A binder at this site had to cover greasy side chains, including phenylalanine, leucine and proline, on a surface also dotted with serine hydroxyls and charges of both signs. Burying nonpolar surface is generally favorable, but polar groups cut off from water need new partners. The target was a DUF1801 domain-containing protein from a Chloroflexota bacterium, and the binder was an antibody Fv.

Target sequence: MSDPVGEAVGDLAVELAEAIEGVASSLDPRPSRGSSDGATVWSIGGSPIASLFAASASFRVGPEIGAAARNTPDAAASPLGRDWVAFSPPRLDGHALDRLVAWFGAAYRRAR

Starting design: VH: QVQLQQSGPELEKPGASVKISCKASGYTFTNYYMNWVKQSHGKSLEWIGLIDSRNGAASYNQKFRGKATLTVDKSSSTAYMDLLSLTSEDSAVYFCARDDYDVPLHGYWGSGTPVTVSS VL: DIELTQSPAIMSASPGEKVTMTCSASSSVLNLHWYQQKSGTSPKRWIYDVDELESGVPGRFSGSGSGNSYSLTISSVEAEDDATYYCQQSRFFKITFGSGTKVEIK

The two are predicted to dock like this:
């Protein structure tokens, strides 16, 4: 009986990356995808709007949405700053996907 | 009130390992990342790494990869740091620290855990 | 990795003097914070987001800067300001502290 939590986090990180990129690919202009210091970063015009480190996502939604979002399941204060919300759901179910889509969209609209 | 209570001083020999604890109280542990910081006597602060308290994902300073391992136990609201293969260069005070973005902006630091590695 | 170099490493000042210390980054940073550490104690965040004072920090403190050059100024030092001051940046999931400026009040 090894470490099922570690395996679930690894698979979940791929699912989260694919979900974020799926949303990004539907947007025009399409957010660019890159890496910085071990994280995947999505940007508009060089301004970062989302990041993913393992199964720990963050979205640059602004301080008002960020403060409100902390009461949402699986959300947290982000180490990236006050204008970011951290999101690390234990699995990517329909509710988690809805939050991911909404926050990425908010971050995208804020940055345009 | 937010408190970060760290385990007591450690005296170890070279080659040993040590596990330092940081028990959080006064807030929801899983709503914040935890950081670890090293300070050798009379020297500057060195960031070791941070950990997502919800899923255990950790990001490390390159200098501490292979030296430090960060873990969390959500059920006890406790963060841990293991230091491996101790040398005299590991003698320092080690702090756990939480950034506070939800309440008037006030960083919370543990009181520190001294580790002494003697020949 | 981003390096933060602080100057001066050590400075002395008499009560009432204005002091300024600097923090230089090896490349542009997204945001910068300052910590105060008194001897034998844990560091405390002092200034956040370049120029925002933490609650309880006296108004004689100020922060400024952008890009890769930042400063902390004390307009009129007091004996209680005897401490070491560190700048700190974060870039995504990596954090760097500066080398520190020790302020000794005579």
């Amino acid at each position: 009986m090894s470490d099922p939590v570690g395996e679930a986090v690894g698979d979940l990180a791929v699912e989260l990356a694919e979900a974020i990129e799926g949303v990004a690919s539907s947007l025009d202009p399409r957010p660019s995808r890159g890496s910085s210091d071990g994280a995947t970063v999505w940007s508009i015009g060089g301004s970062p709007i989302a990041s993913l480190f393992a199964a720990s996502a963050s979205f640059r939604v602004g301080p008002e949405i960020g403060a409100a979002a902390r009461n949402t399941p699986d959300a947290a204060a982000s180490p990236l700053g006050r204008d970011w919300v951290a999101f690390s759901p234990p699995r990517l179910d329909g509710h988690a996907l809805d939050r991911l889509v909404a926050w990425f969209g908010a971050a995208y609209r804020r940055a345009r | 009130q937010v408190q970060l209570q760290q385990s007591g001083p450690e005296l170890e020999k070279p080659g040993a390992s040590v596990k330092i604890s940081c028990k959080a109280s006064g807030y929801t542990f899983t709503n914040y990342y935890m950081n670890w910081v090293k300070q050798s006597h009379g020297k500057s602060l060195e960031w070791i790494g941070l950990i997502d308290s919800r899923n255990g994902a950790a990001s490390y300073n390159q200098k501490f990869r292979g030296k430090a391992t960060l873990t969390v136990d959500k059920s006890s609201s406790t963060a841990y740091m293991d230091l491996l293969s101790l040398t005299s260069e590991d003698s320092a005070v080690y702090f756990c620290a939480r950034d506070d973005y939800d309440v008037p902006l006030h960083g919370y630091w543990g009181s520190g855990t001294p580790v002494t590695v003697s020949s | 990795d981003i390096e933060l170099t602080q100057s001066p490493a050590i400075m002395s000042a008499s009560p009432g003097e204005k002091v300024t210390m600097t923090c230089s980054a090896s490349s542009s940073v997204l945001n910068l914070h300052w910590y105060q550490q008194k001897s034998g104690t844990s560091p405390k965040r002092w200034i956040y987001d370049v120029d925002e004072l933490e609650s309880g920090v006296p108004g004689r403190f100020s922060g400024s800067g952008s890009g890769n050059s930042y400063s902390l100024t004390i307009s009129s030092v007091e004996a209680e300001d005897d401490a070491t001051y560190y700048c700190q940046q974060s870039r995504f999931f990596k954090i760097t502290f500066g080398s520190g400026t020790k302020v000794e009040i005579k």

HC and LC mark the binder's heavy and light chains, and residues without either label belong to the target. Numbering runs sequentially along each chain rather than following an antibody scheme. All structures and changes in binding came from computation, with nothing measured. Each variant was built on the best design so far, the working design, and compared with it.

The first variant changed LC K to E at position 94, in CDR-L3, where the lysine had rested against the target's D37. It scored far below the working design, and no reliable bound arrangement emerged. Charge repulsion was the likely cause, since the mutation put a carboxylate beside an aspartate that already had LC D1 nearby.

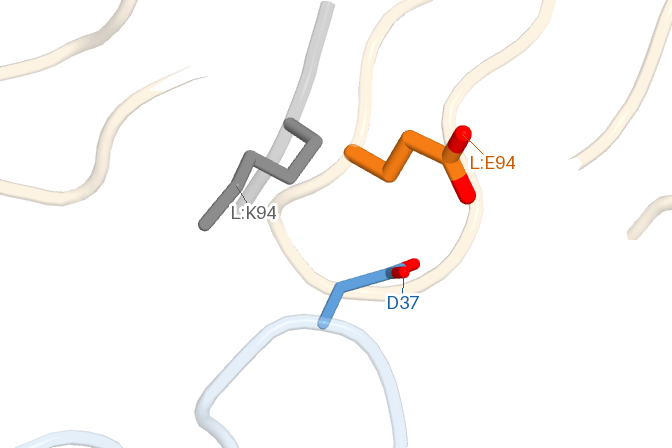
LC K to E at position 94 beside D37, with the old side chain in gray, the new one in orange and target residues in blue. Dashes in these pictures mark polar contacts in a single prediction; the description keeps to bonds found in a majority of the models.

In CDR-H2, HC D52 made hydrogen bonds to S56 and S88. Changing D to T at position 52 was predicted to weaken binding greatly, leaving the placement of the antibody uncertain. Threonine's lone hydroxyl probably could not replace a carboxylate that reached both serines.

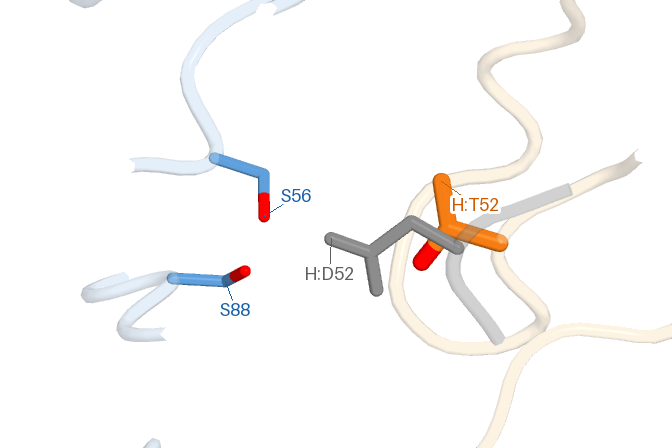
HC D to T at position 52, with S56 and S88.

One variant combined HC N to R at position 31 with HC A to V at position 58. The asparagine, in CDR-H1, shared a backbone-to-backbone hydrogen bond with A77, while the alanine only grazed F53. The predicted effect was about neutral, so neither mutation was kept. The arginine preserved the backbone bond and added contact with N71, and the valine remained at the fringe of F53.

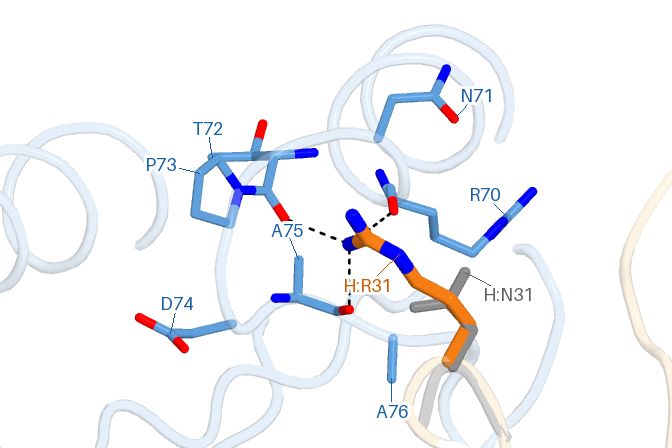
HC N to R at position 31, near the target stretch from R70 to A76.

The same asparagine, with its backbone bond to A77, was then changed alone: HC N to L at position 31. The modelled interface deteriorated sharply and had no dependable geometry. Leucine can make the same backbone bond, so that contact did not explain the loss. Given the tolerance for arginine, this spot may have needed a polar side chain.

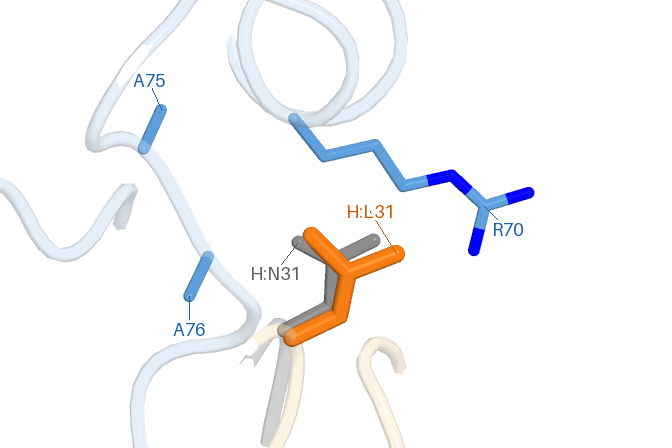
HC N to L at position 31, with R70, A75 and A76.

Next door, HC T30 just brushed A76. A variant with T to H at position 30 scored below the working design. The histidine was equally peripheral, but contacts shifted elsewhere: HC Y101 gained contact with S78 and P79, including a hydrogen bond to the P79 backbone, while LC F93 lost L80. The mutation may have nudged the whole fit, trading away useful nonpolar contact.

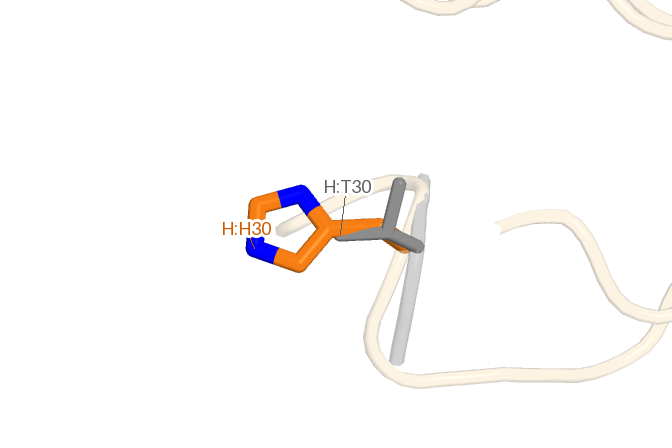
HC T to H at position 30, with no target residue close enough to be drawn.

Two tyrosines were changed together, HC Y to E at position 33 and HC Y to Q at position 101. The first had lain against P79, and the second, in CDR-H3, against A77, G81 and R82. The pair was expected to reduce affinity severely, and no convincing complex formed in the model. Removing both rings plausibly uncovered this target loop, although the blame could not be divided.

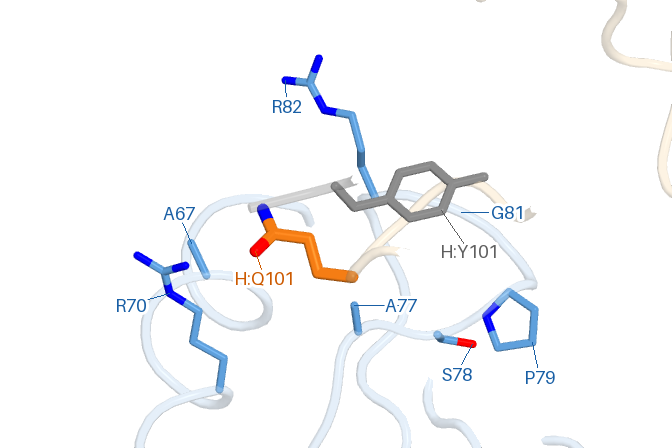
HC Y to Q at position 101, with target residues including A77, G81 and R82.

Another pairing was HC N to K at position 55 with HC Y to L at position 101. The asparagine had hydrogen-bonded to S56 and the backbone of A55, and the tyrosine had covered A77, G81 and R82. The predicted effect was strongly negative, with the binding mode unresolved. Lysine might have overshot the asparagine's partners, or leucine might have been a poor substitute for a flat ring.

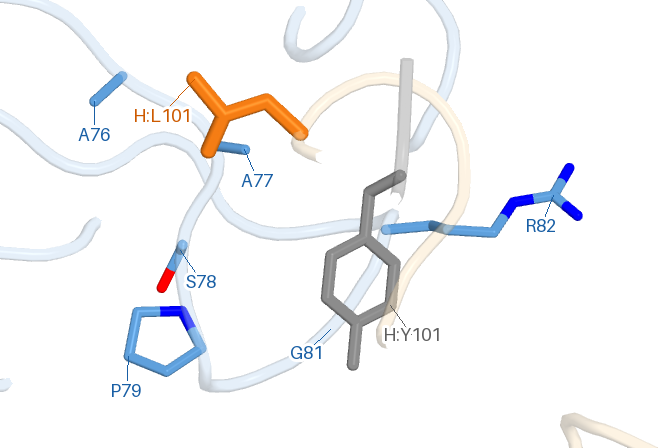
HC Y to L at position 101, beside the target loop from A76 to R82.

HC D102, in CDR-H3, lay against R70 and formed a salt bridge with it. With D to W at position 102, the variant scored far lower and could not be placed reliably on the target. Tryptophan can stack on arginine, but here its bulk apparently did not make up for the missing charge.

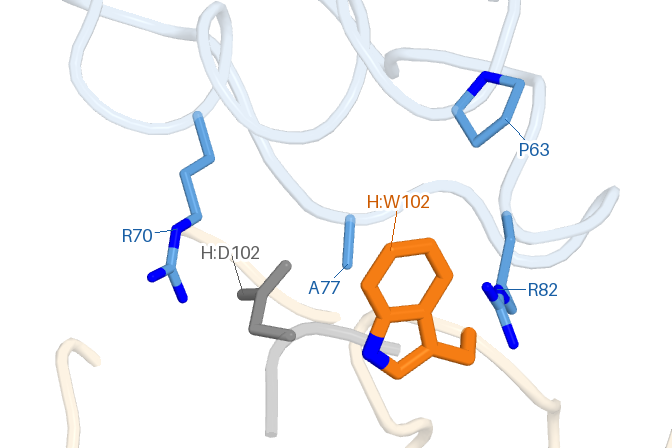
HC D to W at position 102, with P63, R70, A77 and R82.

The ring of LC F93, in CDR-L3, sat among A39, F53, P79 and L80. Changing F to S at position 93 was predicted to weaken binding drastically, and the model gave no trustworthy complex. A side chain as small as serine would presumably have left this nonpolar patch unfilled.

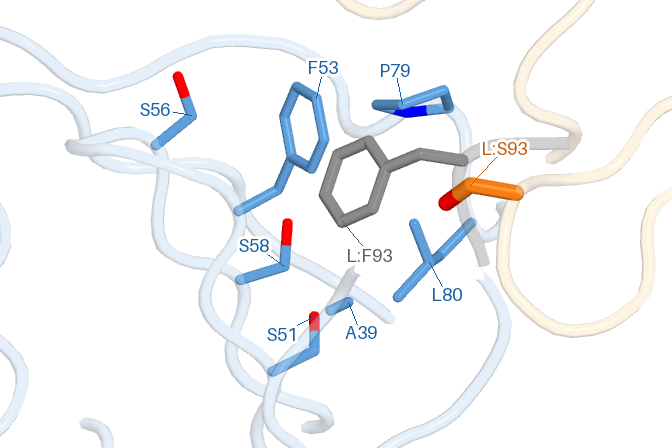
LC F to S at position 93, with target residues including A39, F53, P79 and L80.

The next variant joined LC F to Y at position 93, in that same patch, with HC A to D at position 57, where the alanine had touched F53. The modelled interface deteriorated badly, leaving no well-defined arrangement. Pressing a carboxylate against a phenyl ring is usually costly, which made the aspartate a suspect, but this variant could not separate the two mutations.

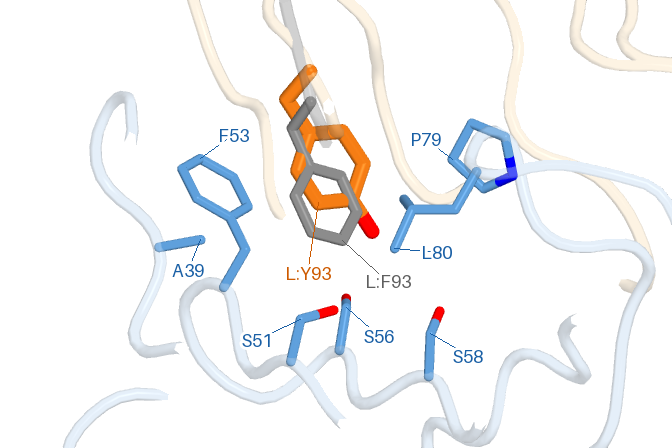
LC F to Y at position 93, with target residues including S51, F53, S58 and L80.

Back in CDR-H1, HC Y32 leaned on A77. Changing Y to W at position 32 was expected to reduce affinity substantially. The tryptophan still touched A77, and HC D99 gained contact with P79, but LC F93 lost L80, as it had with histidine at HC position 30. The larger ring may have shifted the antibody enough to loosen the light chain's fit.

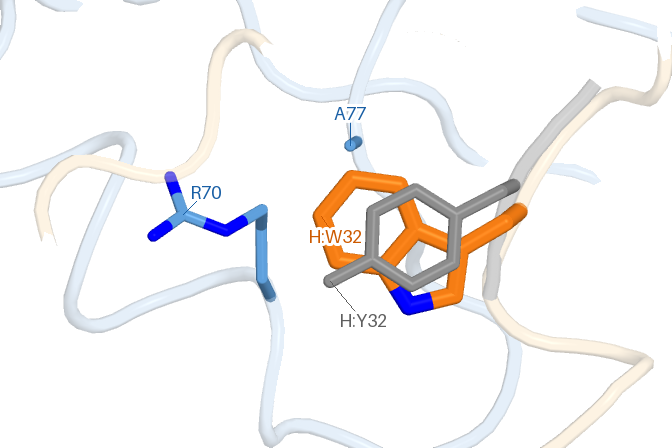
HC Y to W at position 32, with R70 and A77.

In CDR-L3, one variant carried both LC R to Y at position 91 and LC F to L at position 92. The arginine had only skimmed S36 and D37, whereas the phenylalanine had nestled against S36, V41, P48, S51 and L80. It scored far below the working design and lacked a credible docking position. Either the smaller nonpolar side chain or the loss of positive charge near D37 could have been responsible.

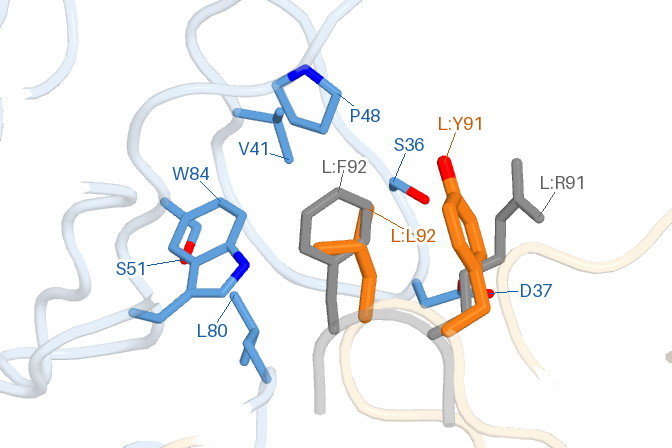
LC R to Y at position 91 and F to L at position 92, with target residues including D37, V41, P48 and L80.

HC R to Q at position 54 came together with LC D to R at position 49. HC R54 had contacted S88 and formed a salt bridge with D74, while LC D49 lay at the edge of R82. The predicted effect was large and negative, and the complex was poorly defined. Both mutations looked electrostatically unfavorable, one removing a salt bridge and the other bringing two arginines close, but neither was tested alone.

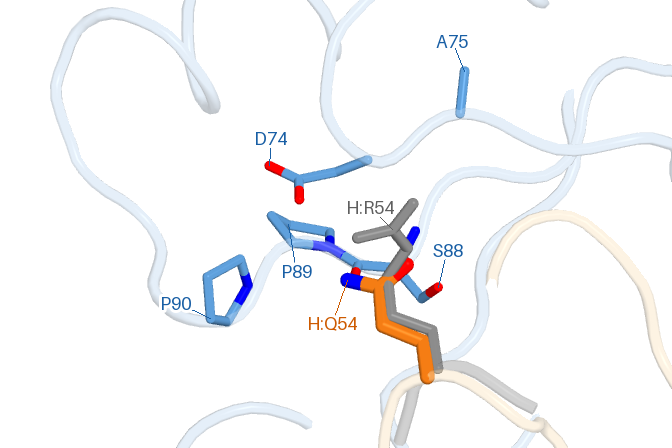
HC R to Q at position 54, with target residues including D74 and S88.

LC N31, in CDR-L1, had no consistent contact with the target. Changing N to Q at position 31 was predicted to strengthen binding, and this variant became the working design. The glutamine formed a hydrogen bond to the backbone of L80. Its extra methylene probably brought the amide within reach of a partner that asparagine had missed.

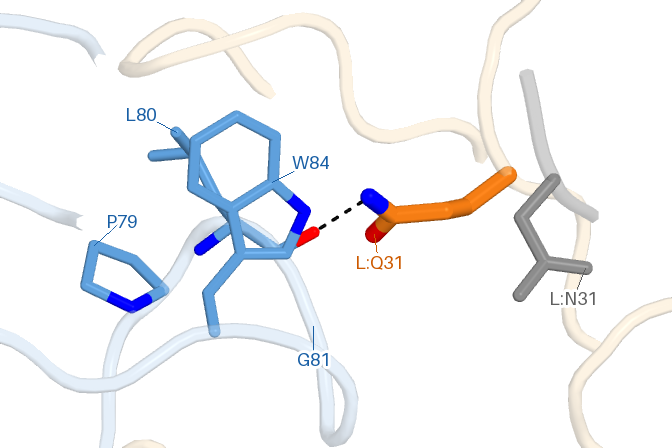
LC N to Q at position 31, with P79, L80, G81 and W84.

In the new working design, HC Y101 rested on G81 and R82. The mutation Y to T at position 101 scored far lower, with no dependable structure for the complex. Threonine kept a hydroxyl but likely lacked the reach and breadth to cover the target loop.

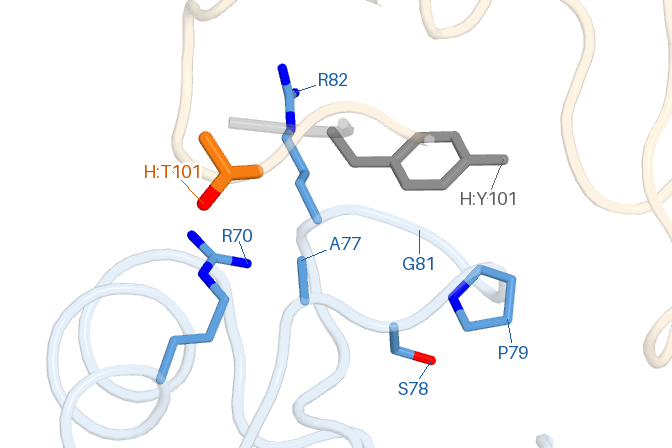
HC Y to T at position 101, with R70 and the loop from A77 to R82.

That tyrosine, lying on G81 and R82, was also replaced by HC Y to N at position 101. This was expected to reduce affinity sharply, and the binding mode was again uncertain. Together with the threonine result, and consistent with the paired glutamine and leucine mutations, it suggested that the large ring mattered more than hydrogen bonding alone.

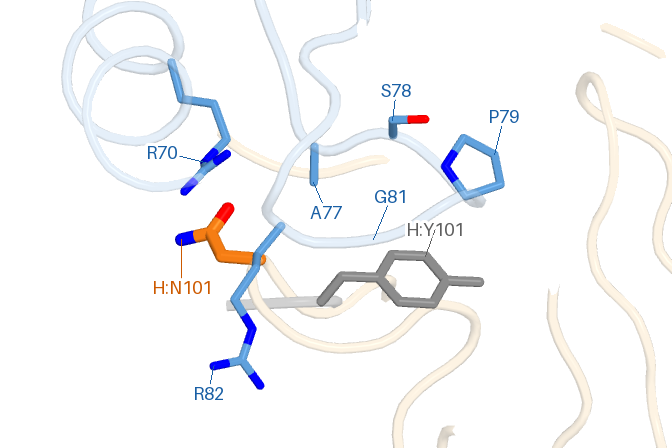
HC Y to N at position 101, with target residues including G81 and R82.

A further variant paired LC E to D at position 52 with LC F to Y at position 93. The glutamate, in CDR-L2, had made only glancing contact with R82, and the phenylalanine had sat among A39, F53, P79 and L80. The modelled interface improved, and both mutations were carried forward. The tyrosine kept those neighbors and added hydrogen bonds to S51 and S58, the aspartate made no consistent target contact, and HC R54 gained a hydrogen bond to the A75 backbone. The new hydroxyl was a plausible source of the gain, though it was never isolated. Its acceptance here also pointed to the aspartate at HC position 57 as the likelier problem in the earlier pairing.

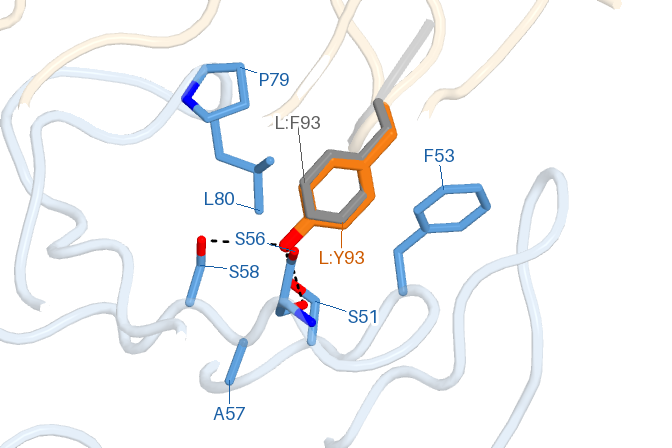
LC F to Y at position 93, with target residues including S51, F53, S58 and L80.

That variant was the best overall, scoring far above the starting design with a confidently modelled interface. It carried three LC mutations: N to Q at position 31, E to D at position 52 and F to Y at position 93.

Final design: VH: QVQLQQSGPELEKPGASVKISCKASGYTFTNYYMNWVKQSHGKSLEWIGLIDSRNGAASYNQKFRGKATLTVDKSSSTAYMDLLSLTSEDSAVYFCARDDYDVPLHGYWGSGTPVTVSS VL: DIELTQSPAIMSASPGEKVTMTCSASSSVLQLHWYQQKSGTSPKRWIYDVDDLESGVPGRFSGSGSGNSYSLTISSVEAEDDATYYCQQSRFYKITFGSGTKVEIK

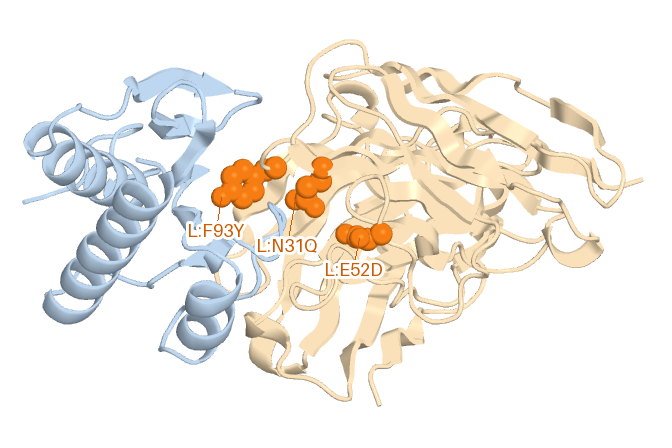
The whole final complex, with the target in pale blue, the binder in pale orange and the side chains that differ from the start as orange spheres.

For this target, the predictions favored aromatic cover over the nonpolar surface around F53, P79 and L80. LC position 93 appeared to need a ring, with tyrosine also able to reach S51 and S58, and the best design retained LC F92 and HC Y33 around the same patch. Tyrosine was preferred at HC positions 32 and 101, along the loop from A77 to R82.

Around those rings, the predictions favored matched polar partners: HC D52 for S56 and S88, HC D102 for R70, LC K94 beside D37, and LC Q31 for the L80 backbone. HC R54 opposite D74 and HC N55 beside S56 also looked worth keeping, though both were changed only in pairs. The models argued against shrinking the rings, adding bulk at HC position 30 or 32, putting leucine at HC position 31, and placing an acid beside D37 or, less certainly, against F53.